# Side-chain requirements for an antibody Fv against a PAS domain-containing protein

A surface that mixes charged and nonpolar groups poses a problem of desolvation: covering its hydrocarbon is favorable, but stripping water from the neighboring charges carries a cost. The site considered here, on a PAS domain-containing protein from Bacillota, is such a surface. It is largely helical, with methionine and valine set among glutamates, and ends in a loop bearing aspartate and lysine.

Target sequence: MSDTEYFDFFKGIVDSEEGPIVICNLDYRIVYANPAANTYYSTVSPLEGKLLESLMDEEMMSKVVMSVEWFKEDKKNNKVYALHDSKHNVDMYILAIRKHNEKLIGFYGRREDRNPDRGRQFDLD

Starting Fv: VH: QVQLQESGPGLVKPSETLSLTCTVSGFSVSDASWHWVRQAPGKGLEWLGVITSDGDTYYNTPFTSRLTISVDTSKNQFSLKLSSVTAADTAVYYCARGTMLYIDHWGQGTLVTVSS VL: EIVLTQSPDFQSVTPKEKVTITCRASQSVYSNLHWYQQKPDQSPKLLIKHASELLSGIPSRFSGSGSGTDFTLTINSLEAEDAATYYCQQRLKGRMTFGQGTKLEIK

The two are predicted to dock like this:
Amino acid sequence: MSDTEYFDFFKGIVDSEEGPIVICNLDYRIVYANPAANTYYSTVSPLEGKLLESLMDEEMMSKVVMSVEWFKEDKKNNKVYALHDSKHNVDMYILAIRKHNEKLIGFYGRREDRNPDRGRQFDLD
Amino acid sequence: QVQLQESGPGLVKPSETLSLTCTVSGFSVSDASWHWVRQAPGKGLEWLGVITSDGDTYYNTPFTSRLTISVDTSKNQFSLKLSSVTAADTAVYYCARGTMLYIDHWGQGTLVTVSS
Amino acid sequence: EIVLTQSPDFQSVTPKEKVTITCRASQSVYSNLHWYQQKPDQSPKLLIKHASELLSGIPSRFSGSGSGTDFTLTINSLEAEDAATYYCQQRLKGRMTFGQGTKLEIK
Repeated sequence: MSDTEYFDFFKGIVDSEEGPIVICNLDYRIVYANPAANTYYSTVSPLEGKLLESLMDEEMMSKVVMSVEWFKEDKKNNKVYALHDSKHNVDMYILAIRKHNEKLIGFYGRREDRNPDRGRQFDLD
Repeated sequence: QVQLQESGPGLVKPSETLSLTCTVSGFSVSDASWHWVRQAPGKGLEWLGVITSDGDTYYNTPFTSRLTISVDTSKNQFSLKLSSVTAADTAVYYCARGTMLYIDHWGQGTLVTVSS
Repeated sequence: EIVLTQSPDFQSVTPKEKVTITCRASQSVYSNLHWYQQKPDQSPKLLIKHASELLSGIPSRFSGSGSGTDFTLTINSLEAEDAATYYCQQRLKGRMTFGQGTKLEIK
């Protein structure tokens, strides 16, 4: 499988996620945001190339900085529970991105919807 | 209770290497980030650098060519080497425990004088 | 590089007075600004982390406020033991920097 084919598969997984995913480098610049993220943050879309502070308030940016510096302290430090959105019943996480040698290269934000799944049952007709 | 104690020569000749050791008691050197900070007589605080629990180092820009921070886990110590010293390096040197963001505990400090 | 500028450099103060020390950052540090006290001939001591979080064991007369670029340390009723030099400090991702210090003396 070529590098381009691997890229297409991994990008396809990220893009198919219903929740917003925002991927940043260590300078806090957004290097990729999935379609759900561009929809969720539509007032500042497109997100790619922007500084993360353009869509996050100062309190959240403080948590992001604290998380990334904590990731730098130990390669075992990879996930921070950033906040619970009680209006939508969603948990927000900040996660480390590391190369195969465990070198920190970035981080991403993602959400977990804690509501029961109300999608249609398995029904392909 | 964590205790930090600096040790090393109080007098160093110009052009030589300043070498200090911090002995950590009541806390594992593997469980925090460890800083060196100095203070010239009558002056403010100057951060030299930090070593993480994984051994990664981050040095203040003016010192990147002269400074080495290292850890000896078997002795529960970390150390400072500053090469090619001049009179401008005369200061009280503090070892310290912290995070990558701030320092939460300071050693007593040791005066190092650079003089012929 | 982020430069921290404190004001004033020096202040002579009367016990029981309210004292305010400011720290201005050359660019936003969000809420990642910390305050230290250094009494004469002593090591520095962390007072406040993350702009406003008072450390355990620090008297409640100390408080911190601010975010972004402008921060304040307040001593609401100065005591004689508070005569010291005070430093603000930041580190986002690069080098750790301190303000130049504010020395408080008792009249």

All structures and binding outcomes described here are computational predictions, not measurements. Binder residues carry the prefix H: (heavy chain) or L: (light chain), target residues carry none, and numbering is sequential along each chain.

In the starting design, CDR-H2 meets Glu73, Asp74 and Lys75, CDR-H3 covers Met66, Glu69 and Glu73, and CDR-L1 engages Glu53, Met61, Ser62 and Val65. Each trial modifies the incumbent, the best design so far, and is compared with it.

## 1. H:T52A

The mutation H:T52A in CDR-H2 is predicted to be severely damaging. H:Thr52 rests against Glu73, whereas the alanine variant cannot be placed reliably on the target. Threonine's small, branched side chain probably provides a fit that a lone methyl cannot. The starting design remains the incumbent.

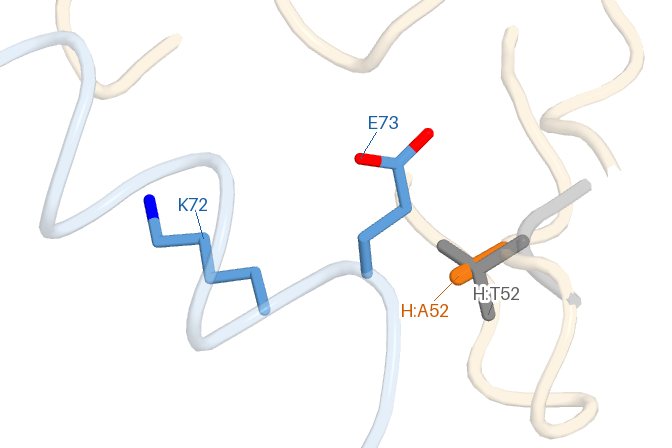
H:T52A beside Lys72 and Glu73, with the old side chain gray, the new one orange and target residues blue. Dashes in these pictures mark polar contacts in a single prediction; the text goes by what most predictions agree on, which may be fewer bonds.

## 2. H:S53K and L:S31L

With H:S53K in CDR-H2 and L:S31L in CDR-L1, predicted binding is stronger. H:Ser53 hydrogen-bonds to the Glu73 backbone; lysine does so through its own backbone and also lies against Glu73 and Asp74. L:Leu31 keeps the backbone hydrogen bond to Ser62 and adds contact with Glu59.

Elsewhere, H:Ser33 gains a hydrogen bond to Glu73 as H:Met100 loses its own, and L:Asn32 meets Ser62. Both longer side chains plausibly cover more surface, and lysine suits acidic surroundings, but their contributions cannot be separated. Both are carried forward.

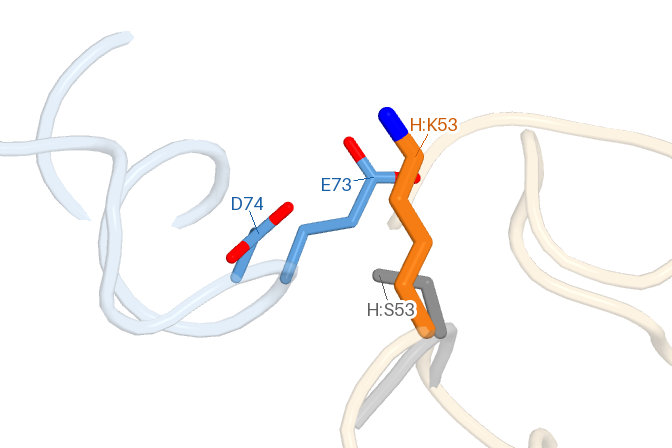
H:S53K with Glu73 and Asp74.

## 3. L:L31Y and L:N32S

The CDR-L1 variant carrying L:L31Y and L:N32S is expected to be a much weaker binder. Tyrosine retains leucine's contacts and adds packing against Glu58 and Ser62, while L:Ser32 only grazes Ser62 and Val65, giving up asparagine's closer contact with Ser62.

Glu73 exchanges its hydrogen bond with H:Ser33 for one with the H:Met100 backbone, and L:Arg91 approaches the similarly charged Lys72. Either added bulk at L:31 or lost packing at L:32 could be responsible, and neither mutation is kept.

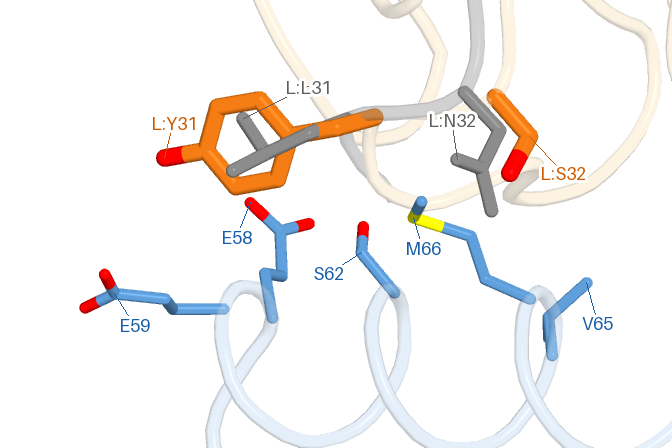
L:L31Y and L:N32S with Glu58, Glu59, Ser62, Val65 and Met66.

## 4. H:M100Y

Predicted binding is far weaker after H:M100Y in CDR-H3. Methionine lies across Glu69 and Glu73, but no dependable binding geometry emerges with tyrosine. A flexible chain may follow these glutamates more easily than a rigid ring. The incumbent stands.

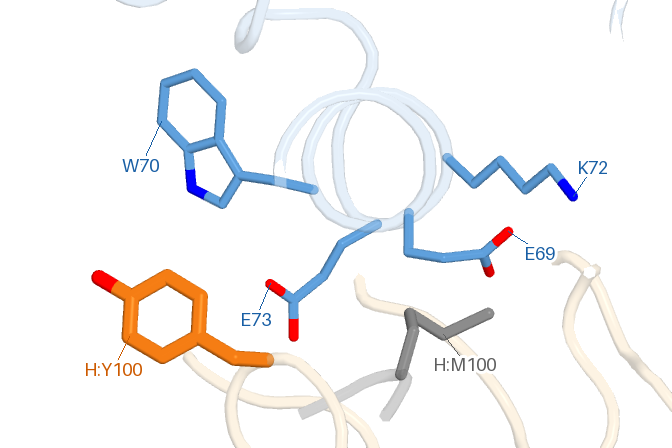
H:M100Y laid onto the incumbent's pose, near Glu69, Trp70, Lys72 and Glu73.

## 5. H:S33V

In CDR-H1, H:S33V is predicted to be advantageous. Serine's hydrogen bonding to Glu73 gives way to valine packing against the same residue. H:Lys53 ceases to pack against Glu73, while the H:Met100 backbone regains its hydrogen bond there.

Glutamate has a hydrocarbon stem as well as a carboxylate, so valine may supply nonpolar contact while the backbone meets the polar need. The mutation joins the incumbent.

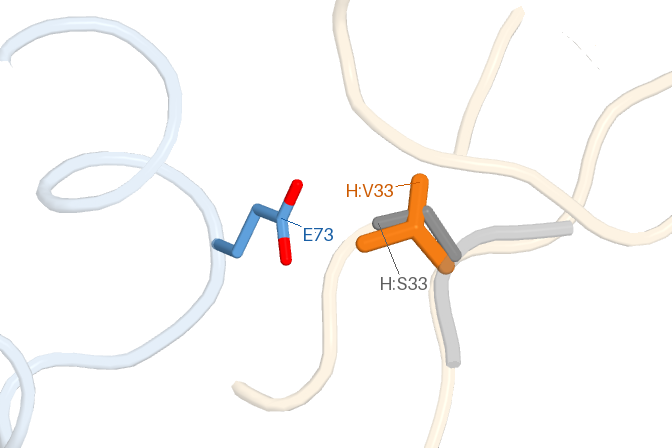
H:S33V next to Glu73.

## 6. H:M100R

The H:M100R variant is expected to be a far weaker binder and is set aside. Methionine contacts Glu69 and Glu73 and bonds to the latter through its backbone; with arginine, the arrangement of the complex becomes uncertain. As with tyrosine, a larger and more polar group appears to fit poorly, even when its charge complements the target.

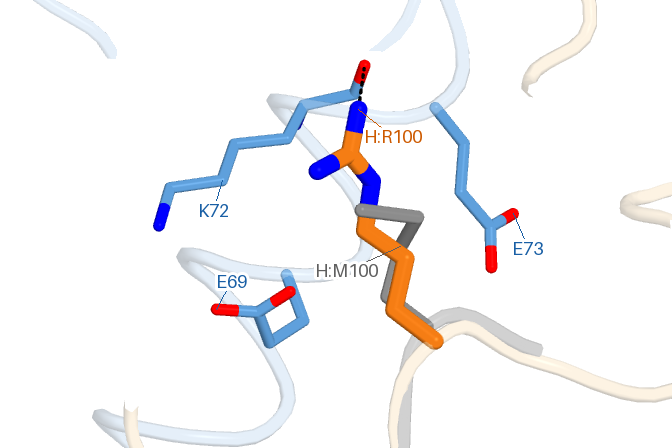
H:M100R with Glu69, Lys72 and Glu73.

## 7. H:T52F

Introducing H:T52F makes predicted binding much weaker. Threonine sits against Glu73, and the phenylalanine variant has no well-defined placement. Together with the alanine result, this suggests a narrow size preference, although both mutations also remove a hydroxyl. Threonine stays.

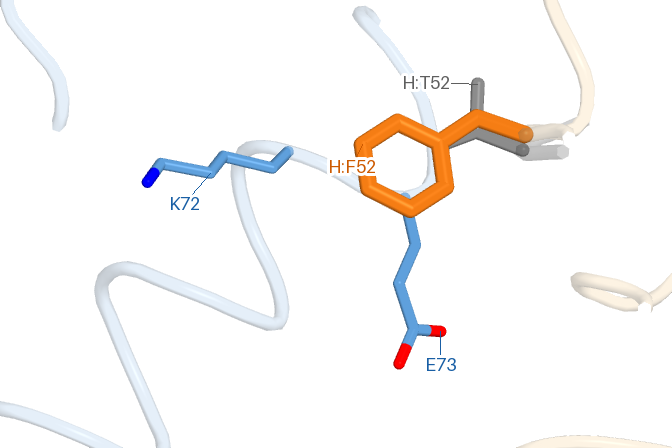
H:T52F superimposed on the incumbent's pose, beside Lys72 and Glu73.

## 8. H:L101R

The CDR-H3 mutation H:L101R is predicted to be highly damaging. Arginine touches Met66 and Glu69, as leucine does, but gains no salt bridge. Ser62 loses its hydrogen bond with L:Leu31, which now only packs against it, and its contact with L:Asn32. L:Arg91 also nears Lys72.

An uncompensated charge beside nonpolar Met66 is a likely cost, and the incumbent keeps leucine.

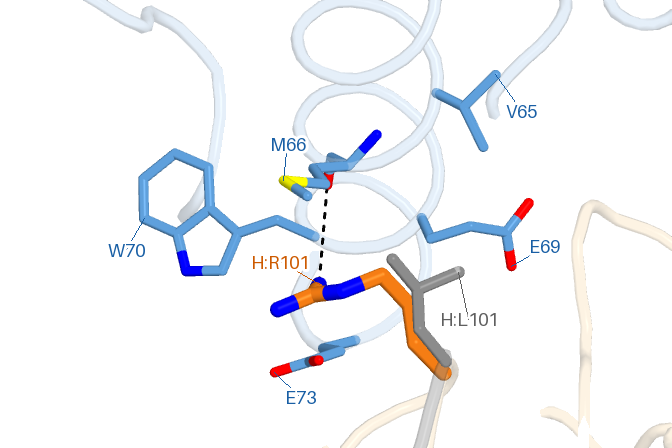
H:L101R among Val65, Met66, Glu69, Trp70 and Glu73.

## 9. H:V33K and L:Y30V

Combining H:V33K with L:Y30V is expected to give a much weaker binder. In the incumbent, H:Val33 contacts Glu73, while L:Tyr30 in CDR-L1 hydrogen-bonds to Glu53 and spreads over Glu58, Met61, Ser62 and Val65. The variant yields no trustworthy complex, so crowding by lysine cannot be distinguished from loss of the broad tyrosine surface. Neither mutation is retained.

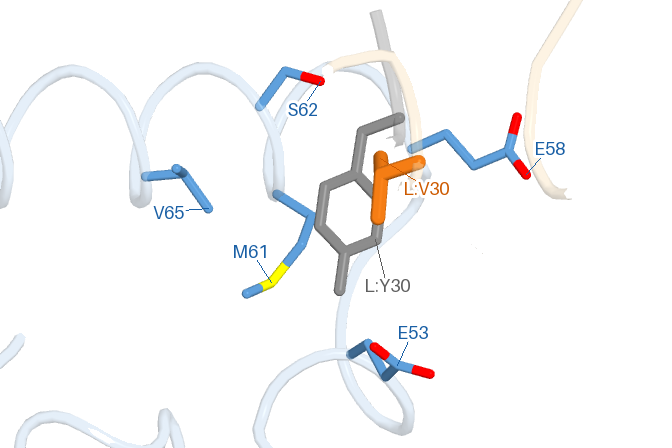
L:Y30V with Glu53, Glu58, Met61, Ser62 and Val65.

## 10. H:V33R

With H:V33R alone, predicted binding is far weaker. Arginine preserves valine's contact with Glu73 and adds a salt bridge to it. However, H:Lys53 loses its backbone hydrogen bond with Glu73 and its contact with Asp74, and H:Asp54 no longer packs against Lys75. The long side chain seems to gain its ion pair by unsettling CDR-H2. Valine remains.

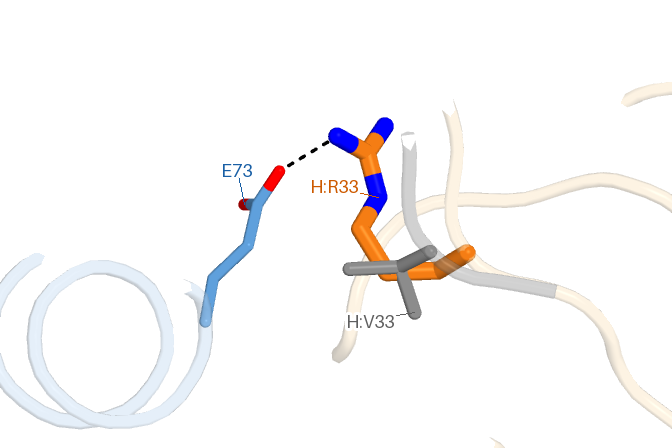
H:V33R beside Glu73.

## 11. L:H50Y

In CDR-L2, L:H50Y is predicted to be tolerated, with essentially no change in binding. Either ring rests on Met66, suggesting that both offer methionine an adequate face. An added contact between H:Leu101 and Val65 brings no evident benefit, and histidine is retained.

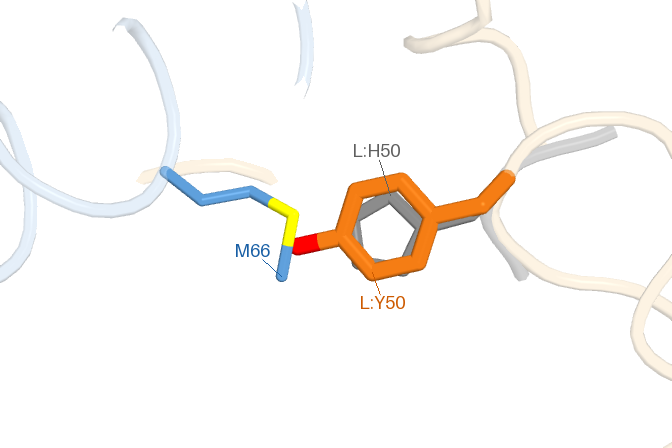
L:H50Y next to Met66.

## 12. H:L101I

Predicted binding is about the same with H:L101I. Isoleucine maintains leucine's contacts with Met66 and Glu69 and also reaches Val65. Set against the arginine result, this implies that moderate size and nonpolar character matter more than branching. The incumbent is unchanged.

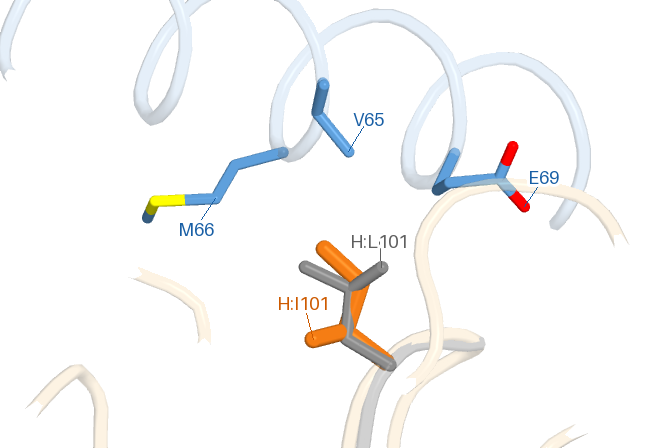
H:L101I with Val65, Met66 and Glu69.

## 13. L:N32L

The L:N32L variant is expected to be a stronger binder. Asparagine packs only against Ser62, whereas leucine extends to Val65 and Met66. Replacing an amide with similarly sized hydrocarbon probably suits this nonpolar part of the helix. The gain comes even though L:Lys93 in CDR-L3 loses its salt bridge with Asp27 and its contact with Tyr28. This variant becomes the incumbent.

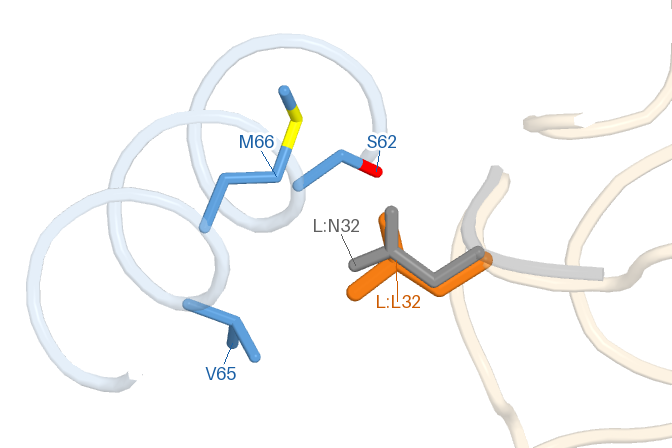
L:N32L with Ser62, Val65 and Met66.

## 14. H:M100Y

On the updated incumbent, H:M100Y is predicted to be severely damaging. Here tyrosine preserves methionine's packing against Glu69 and Glu73 and the backbone hydrogen bond to Glu73, and additionally touches Lys72. These contacts do not explain the loss, but the outcome agrees with trial 4. Methionine is kept.

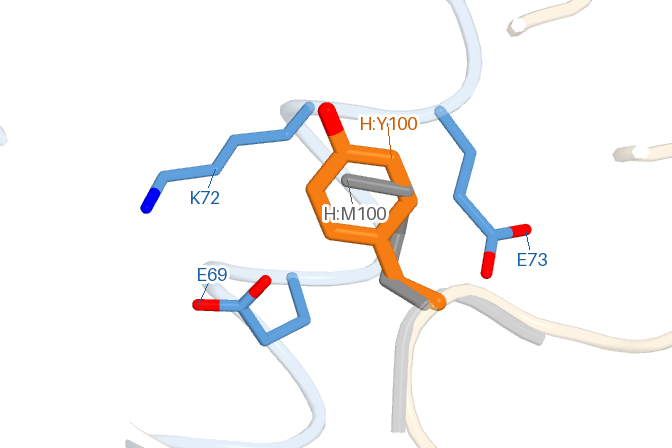
H:M100Y beside Glu69, Lys72 and Glu73.

## 15. H:T99V and L:Y30M

Pairing H:T99V in CDR-H3 with L:Y30M leaves predicted binding much weaker. Threonine and valine alike make only marginal contact with Glu73. L:Met30 covers Met61, Ser62 and Val65, but lacks tyrosine's hydrogen bond to Glu53 and its contact with Glu58. Those losses are a plausible cause, although an effect of H:T99V cannot be excluded. Neither mutation is adopted.

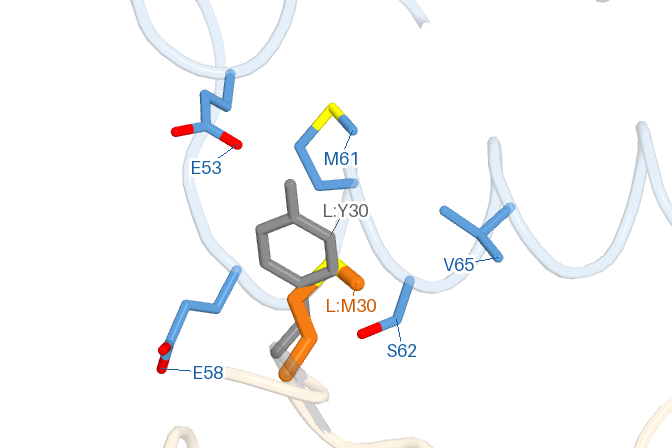
L:Y30M with Glu53, Glu58, Met61, Ser62 and Val65.

## The resulting design and the preferences of the site

The best design overall is the incumbent from trial 13, carrying H:S33V, H:S53K, L:S31L and L:N32L. It is expected to be a much stronger binder than the start, and its interface is modelled with confidence.

Final Fv: VH: QVQLQESGPGLVKPSETLSLTCTVSGFSVSDAVWHWVRQAPGKGLEWLGVITKDGDTYYNTPFTSRLTISVDTSKNQFSLKLSSVTAADTAVYYCARGTMLYIDHWGQGTLVTVSS VL: EIVLTQSPDFQSVTPKEKVTITCRASQSVYLLLHWYQQKPDQSPKLLIKHASELLSGIPSRFSGSGSGTDFTLTINSLEAEDAATYYCQQRLKGRMTFGQGTKLEIK

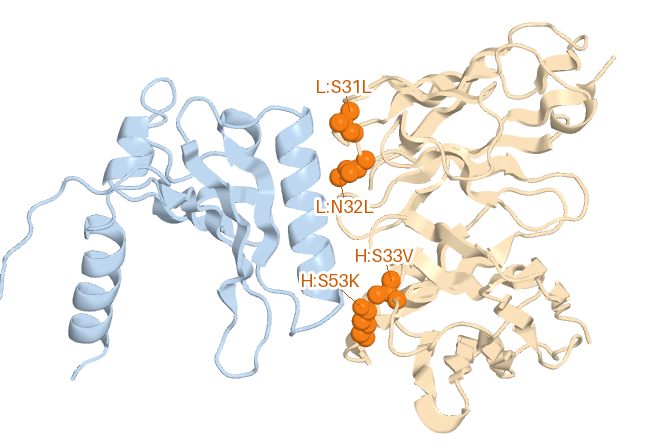
The final complex, with the target pale blue, the binder pale orange and side chains that differ from the start as orange spheres.

Despite the site's acidity, the predictions favor close packing by mostly uncharged side chains. Around Glu73, they prefer compact valine at H:33, threonine at H:52 and flexible methionine at H:100. Over Val65 and Met66, they favor leucine at L:32 and either leucine or isoleucine at H:101, and accept histidine or tyrosine at L:50.

H:Lys53 and L:Leu31 are favored as a pair. L:Tyr30, which combines a broad ring with a hydrogen bond to Glu53, appears worth preserving, although it is only ever replaced alongside another mutation. The salt bridge from L:Arg91 to Glu69 persists but is not tested directly.

The predictions disfavor markedly shrinking or enlarging H:Thr52, placing tyrosine at H:100, and introducing arginine at H:33, H:100 or H:101, where a complementary charge appears to be no substitute for fit.